Interviewer: The target is a VapC family toxin from a type II toxin-antitoxin system of an unclassified Rhizobium: MSVIIDTNVLVRAIVQDNAEEAERAMAVLAAHEVVIPNQTFCELIWVLGRVYKLSHGELIGVVSAWSDTEGVVVDTAAVAAGLAIMKRGGDFADGIVAFEGRRMGGSVLATFDRRAARILADEGNECILV

The starting design is a 69-residue minibinder: MTVLDVIDMTKRLLKKVARRRIKETEEAEEKDEELLEELKILLRKLEARYKRFMRIKRRKERAERRRRQ

Computed backbone of the complex, before any changes:
């Protein structure tokens, strides 16, 4: 059985501040093939960075380790795009958004963020600054 | 590497970050304590100067009142 995992299940398994919930979350994650949708992965990385203050380099390591883990299924092409953006100093989610949008037929990403647009453009993602 | 391994790796990372942040806060608090001590010394010097000034001023005011009486 292949299980789609939401952000809270991952956070409770990782943080483990409630022992009963952590045990239940880890049991599900260990017993099944785990599917981490792009939205869940983006939310996890955001929480780890903003709430738990992991550095940019530490976040890159987390994305790489989870995506390479046996029994963990991710959107490999989207994650690679997100990692490419992170390695240029950008946000994982921006790479995911640009990749998903292009897969849906979009050609240009509209953003208010000049720095994000520059990083995205350097990776070949055309942007318009709003 | 298994799901349990990557969970453990990520949790260890959270602990490492938490310890680093505590150490950085303690170092900032030590710097603030040093600055506070320097400010206390300065305040004592300024207070002493103010008290000396006020004693001189009061003495001059009393002497002037006696001349006018």
């Amino acid at each position: 059985m292949s299980v789609i995992i939401d952000t809270n299940v991952l956070v409770r398994a990782i943080v483990q501040d409630n022992a009963e919930e952590a045990e239940r979350a880890m049991a599900v994650l260990a017993a099944h093939e785990v599917v981490i949708p792009n939205q869940t992965f983006c939310e996890l990385i955001w929480v780890l960075g903003r709430v738990y203050k992991l550095s940019h380099g530490e976040l890159i390591g987390v994305v790489s380790a989870w995506s390479d883990t046996e029994g963990v299924v991710v959107d490999t092409a989207a994650v690679a795009a997100g990692l490419a953006i992170m390695k240029r100093g950008g946000d994982f989610a921006d790479g995911i958004v640009a990749f998903e949008g292009r897969r849906m037929g979009g050609s240009v990403l509209a953003t208010f963020d000049r720095r994000a647009a520059r990083i995205l453009a350097d990776e070949g993602n055309e942007c318009i600054l709003v | 590497m298994t799901v349990l391994d990557v969970i453990d790796m990520t949790k260890r990372l959270l602990k490492k970050v938490a310890r680093r942040r505590i150490k950085e806060t303690e170092e900032a608090e030590e710097k603030d304590e040093e600055l506070l001590e320097e400010l206390k010394i300065l305040l004592r010097k300024l207070e002493a100067r103010y008290k000396r000034f006020m004693r001189i001023k009061r003495r001059k005011e009393r002497a002037e009142r006696r001349r006018r009486q």

Where do they meet?

Designer: The binder's first helix lies along a largely hydrophobic, helical surface, running from target Leu29 and Trp66 past Ile14 to Tyr52 and Leu54. Nothing here is measured in a lab: structures and outcomes alike are computational predictions. Each design is compared with the parent, the best one so far.

Interviewer: What does I7T+L14W do?

Designer: It ranks worse. In the parent, binder Ile7 touches target Ala13, Met26, Leu29 and Trp66, while binder Leu14 meets target Ile14, Val15, Tyr52 and Leu54. The mutant has no reliable pose, and either threonine's polarity or tryptophan's bulk could be responsible.

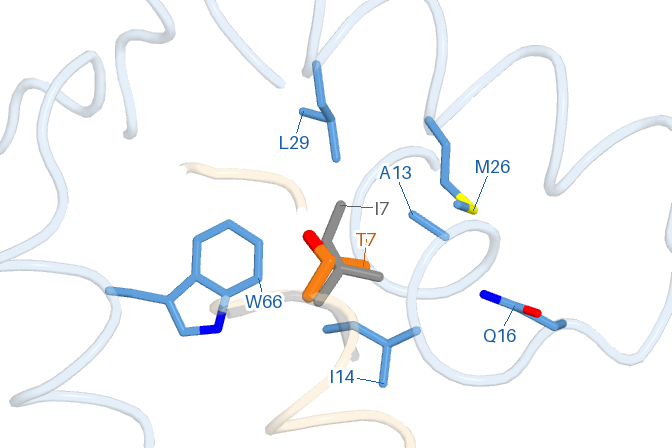
I7T near target Ala13, Met26, Leu29 and Trp66, with the old side chain gray, the new one orange and target residues blue. Only one of the repeated predictions is pictured each time, with dashes for its possible hydrogen bonds; the text goes by what most predictions agree on, which may be fewer bonds.

Interviewer: And L14F alone?

Designer: Predicted affinity is lower, and the binder cannot be placed confidently. Phenylalanine is still hydrophobic, so its broad, rigid ring probably fits poorly between target Val15 and Tyr52.

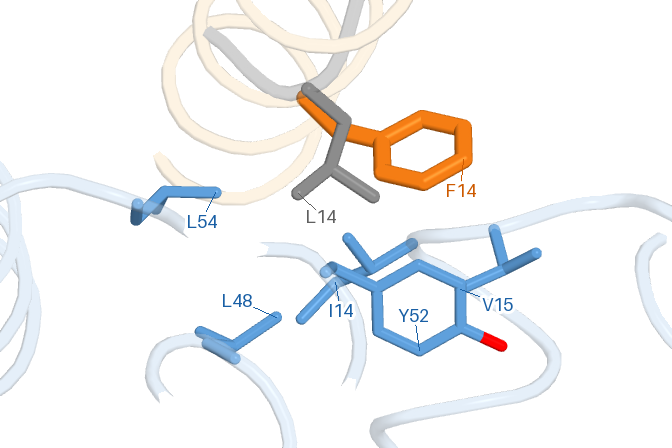
L14F beside target Ile14, Val15 and Tyr52.

Interviewer: How about L4D+V17L?

Designer: That ranks far worse, with no dependable pose. Binder Leu4 had covered target Met26 and Ala30, and binder Val17 had touched target Lys53 and Leu54. A charge against a nonpolar patch is plausibly costly, but the larger leucine may also contribute.

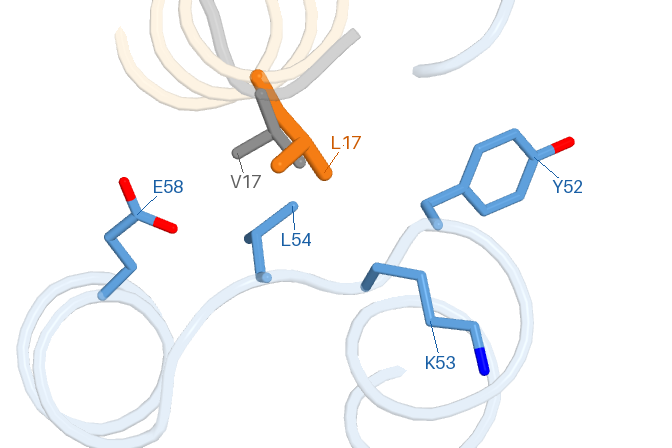
V17L near target Lys53 and Leu54.

Interviewer: What about T10F+R21Y?

Designer: The pair is predicted to destabilize the complex. Binder Thr10 normally touches target Ile14 and hydrogen-bonds to target Trp66, while binder Arg21 rests against target Lys53. The rings might crowd these spots, but the uncertain pose cannot show that.

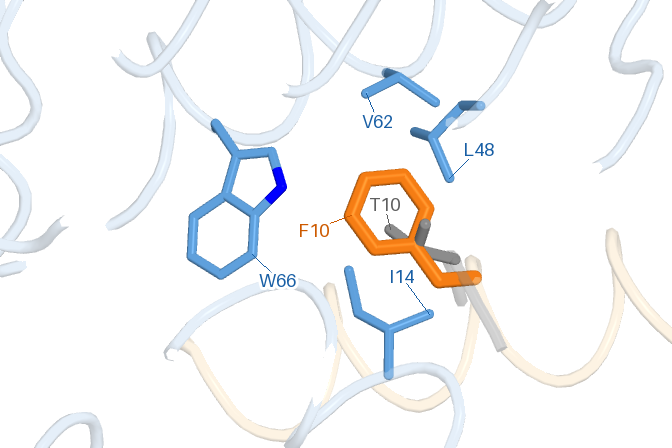
T10F near target Ile14, Val62 and Trp66.

Interviewer: What happens with V6E?

Designer: It is predicted to bind more weakly. Binder Val6 nestles against target Ala65, Trp66 and Thr69. No clear pose emerges for glutamate, whose charge would presumably lose water there without gaining a partner.

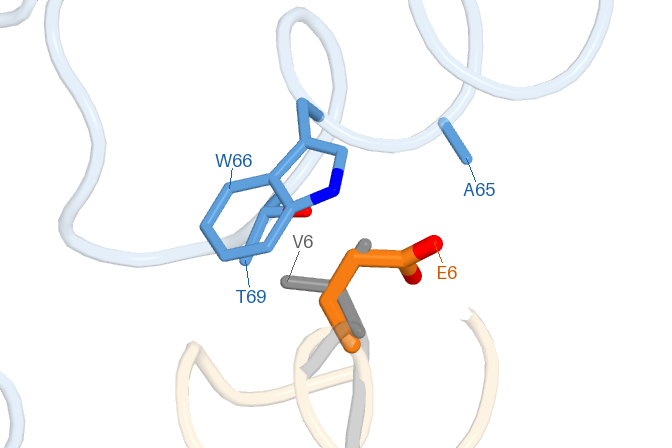
V6E beside target Ala65, Trp66 and Thr69.

Interviewer: And V3L?

Designer: This design ranks worse, and its placement is unresolved. Binder Val3 touches target Leu29 in the parent. Leucine keeps the chemistry but reaches farther, so space may be limited.

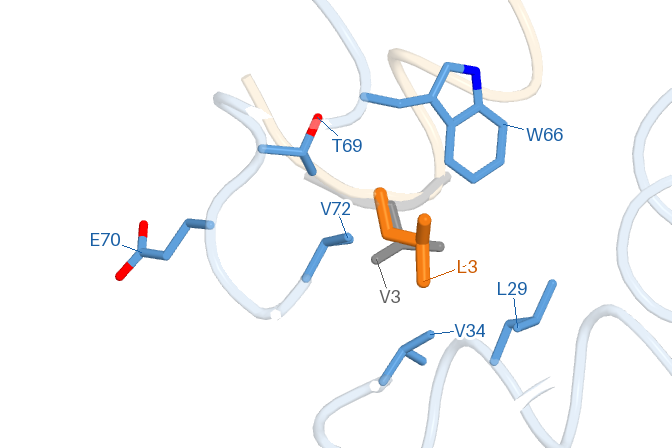
V3L near target Leu29, Trp66 and Val72.

Interviewer: How does T10M fare?

Designer: It is predicted to be harmless, though no improvement. Methionine gives up the hydrogen bond to target Trp66, keeps target Ile14 and reaches target Leu48 and Val62. Elsewhere, binder Arg20 gains a hydrogen bond and binder Lys11 loses one. The trades seem to cancel, and the parent stays.

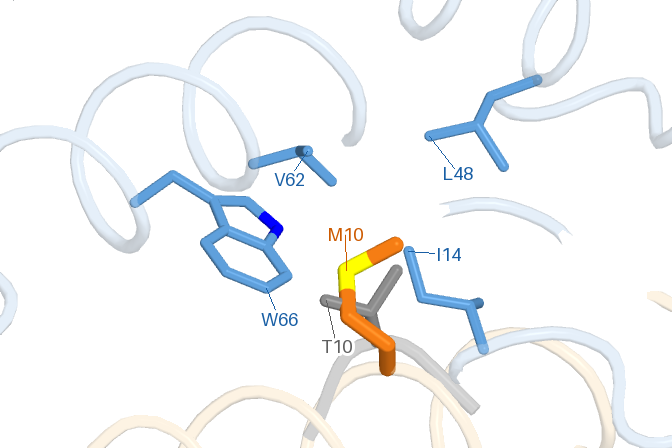
T10M among target Ile14, Leu48, Val62 and Trp66.

Interviewer: What does L14K+R20F do?

Designer: Predicted affinity is far lower, with no trustworthy pose. Lysine brings charge to binder Leu14's hydrophobic site, and phenylalanine cannot form binder Arg20's salt bridge with target Glu58. Both look costly, but their shares cannot be separated.

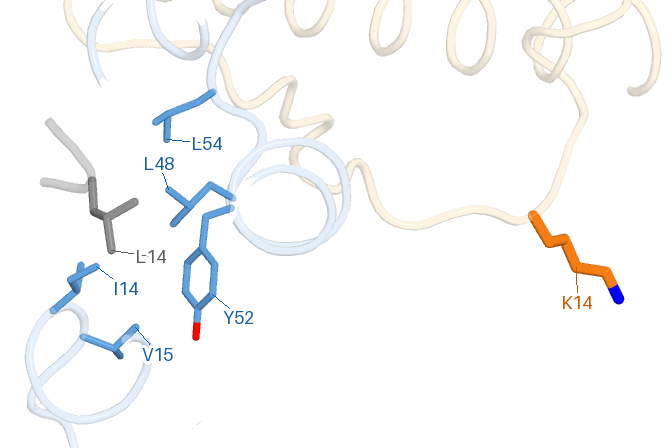
L14K near target Val15 and Tyr52, with the variant laid onto the earlier design's pose.

Interviewer: And L14I?

Designer: It ranks about the same, so it is not kept. Isoleucine retains target Tyr52 and gains target Leu48, while leaving target Ile14, Val15 and Leu54. Binder Ile7 picks up target Ile14. An aliphatic side chain of leucine's size apparently fits, even with different branching.

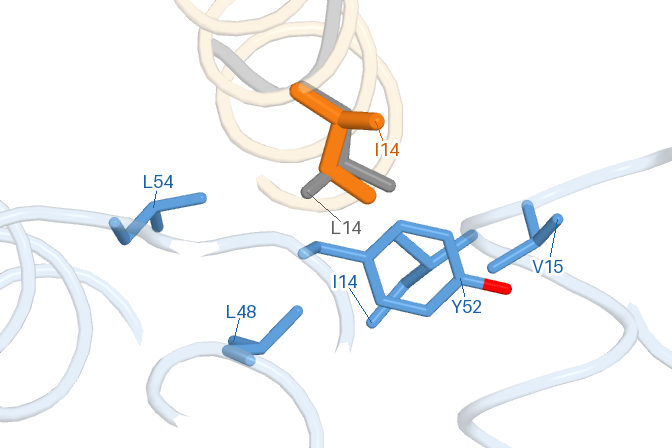
L14I beside target Leu48 and Tyr52.

Interviewer: What about L13V?

Designer: Predicted affinity is essentially unchanged, and the parent stands. Valine touches target Leu54 and Glu58 just as leucine does, and binder Thr10 gains target Val62. The extra length seems dispensable here.

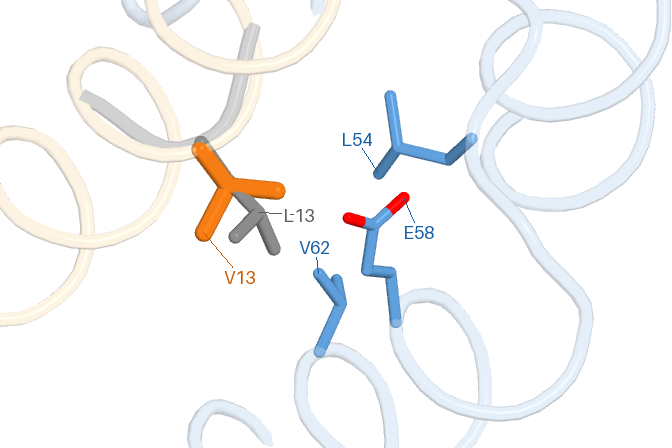
L13V beside target Leu54 and Glu58.

Interviewer: How does V6I+L14F come out?

Designer: It is predicted to bind much more weakly, and no pose is convincing. The drop exceeds that of L14F alone, which suggests that isoleucine adds strain where binder Val6 meets target Ala65, Trp66 and Thr69.

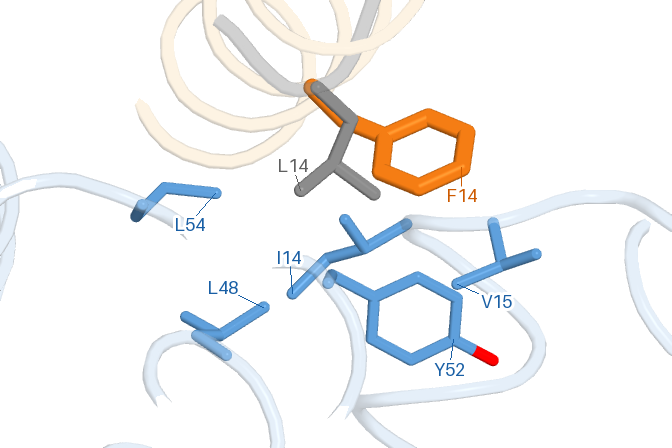
L14F near target Val15, Tyr52 and Leu54.

Interviewer: And L14W+R21E?

Designer: The pair is predicted to be harmful, leaving the binding mode uncertain. Tryptophan may crowd binder Leu14's site, as phenylalanine seems to. Glutamate could in principle attract target Lys53, which binder Arg21 touches, but its own effect is not isolated.

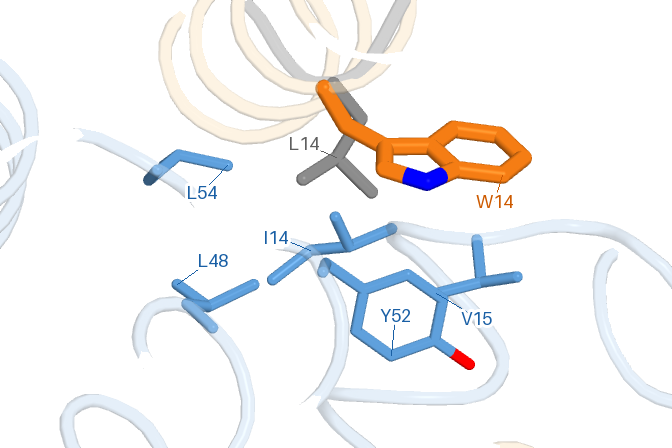
L14W near target Ile14, Val15 and Tyr52.

Interviewer: What does L14A do?

Designer: It ranks worse, without a settled pose. A methyl group probably cannot span the space between target Val15, Tyr52 and Leu54 as leucine does. This site appears to need filling without overfilling.

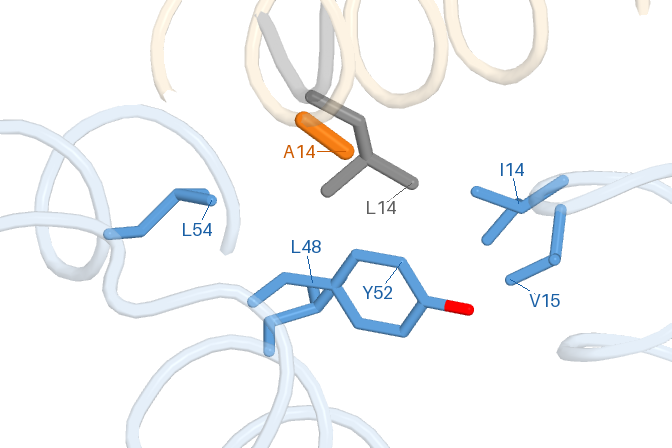
L14A near target Val15, Tyr52 and Leu54.

Interviewer: What about I7L?

Designer: It is predicted to stabilize the complex greatly, and becomes the parent. Leucine keeps target Ala13, Leu29 and Trp66 but leaves target Met26. Binder Lys11 moves its hydrogen bonding from target Gln16 to the backbone of target Ala13 and Ile14, and binder Arg49, on the second helix, bonds to the backbone of target Gln16. Leucine's shape may let the binder seat better, although its own contacts don't explain so large a gain.

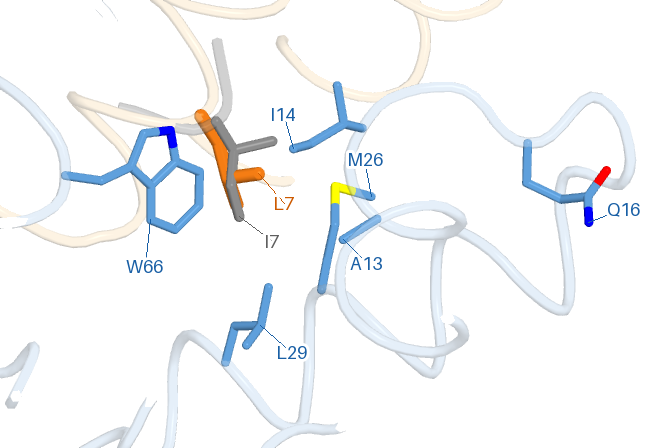
I7L among target Ala13, Met26, Leu29 and Trp66.

Interviewer: And L14F on this parent?

Designer: It ranks far worse, with no credible pose. Binder Leu14 now touches target Val15 and Tyr52, and the ring seems no easier to accommodate there.

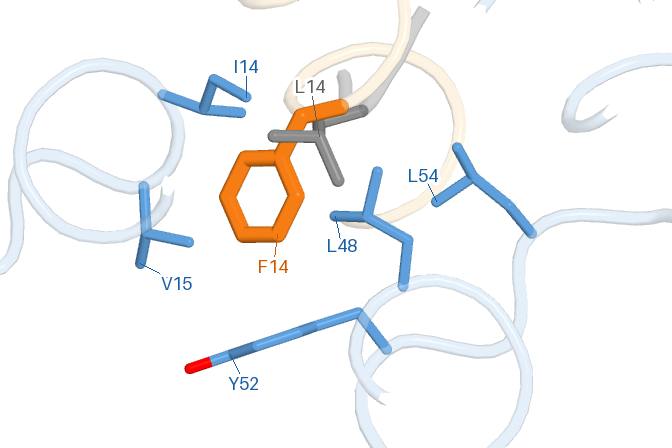
L14F beside target Val15 and Tyr52.

Interviewer: What does K11L+K60L do?

Designer: The design is predicted to bind more tightly, and both mutations carry into the new parent. Binder Leu11 loses lysine's backbone hydrogen bonds and only grazes target Ile14, Val15 and Gln16. Binder position 60 shifts from target Ala30 to Met26 and Ala27, a nonpolar patch that should suit leucine.

Binder Arg49 loses its salt bridge to target Asp17, and binder Arg52 takes over its bond to the backbone of target Gln16, a residue that binder Phe53 now touches too. The second helix may sit better, but neither mutation can be credited alone.

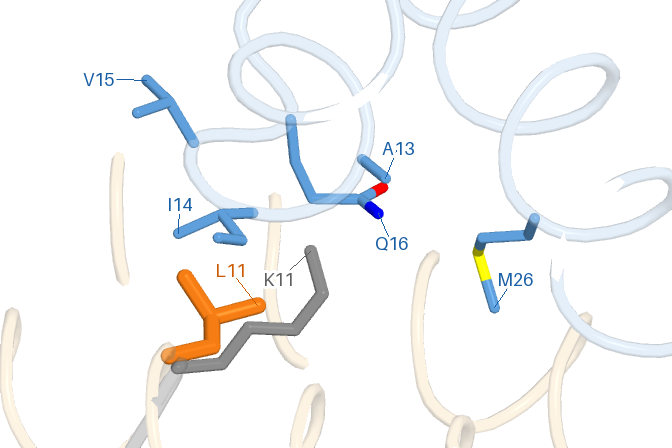
K11L near target Ile14, Val15 and Gln16.

Interviewer: And F53W?

Designer: Predicted affinity is lower. Binder Phe53 touches target Gln16 and Met26, whereas tryptophan keeps only Met26. Other contacts shift, with binder Leu14 losing target Val15, so the larger ring may nudge both helices.

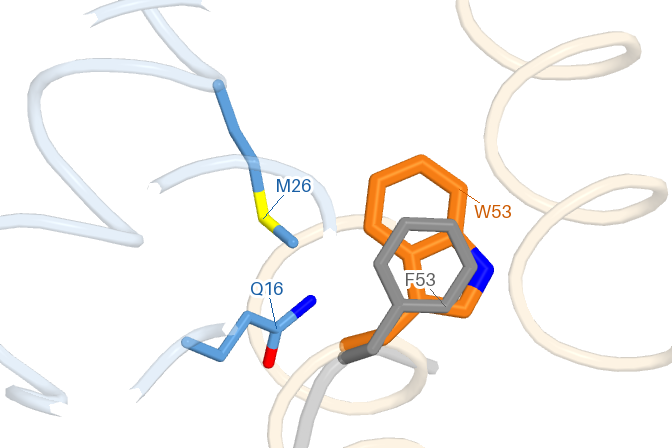
F53W beside target Gln16 and Met26.

Interviewer: Which design is best overall?

Designer: The one carrying I7L+K11L+K60L, which ranks far better than the start and has a confidently predicted interface: MTVLDVLDMTLRLLKKVARRRIKETEEAEEKDEELLEELKILLRKLEARYKRFMRIKRRLERAERRRRQ

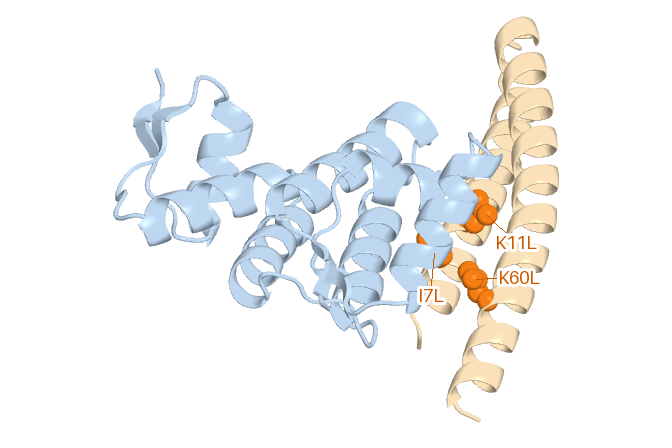
The whole final complex, with the target pale blue, the binder pale orange and side chains that differ from the start as orange spheres.

Interviewer: What does this target want from a binder?

Designer: The predictions favor closely fitted aliphatic side chains along the first helix: leucine at binder position 7 against target Ala13, Ile14 and Trp66, leucine or isoleucine at 14 against target Tyr52, and valines at 3 and 6. Binder position 10 tolerates threonine or methionine, and 13 leucine or valine.

They also favor leucines at binder positions 11 and 60 as a pair, with binder Phe53, Ile56 and Leu60 covering target Met26. Around this core, binder Arg20 and Arg59 form salt bridges with target Glu58 and Glu23, while binder Arg49 and Arg52 bond to the target backbone at Val15 and Gln16, though none is tested alone.

They disfavor rings or alanine at binder position 14, extra bulk at 3 and 53, and charge at 6. Charge at 4 or 14 is suspect too, but is seen only alongside other mutations.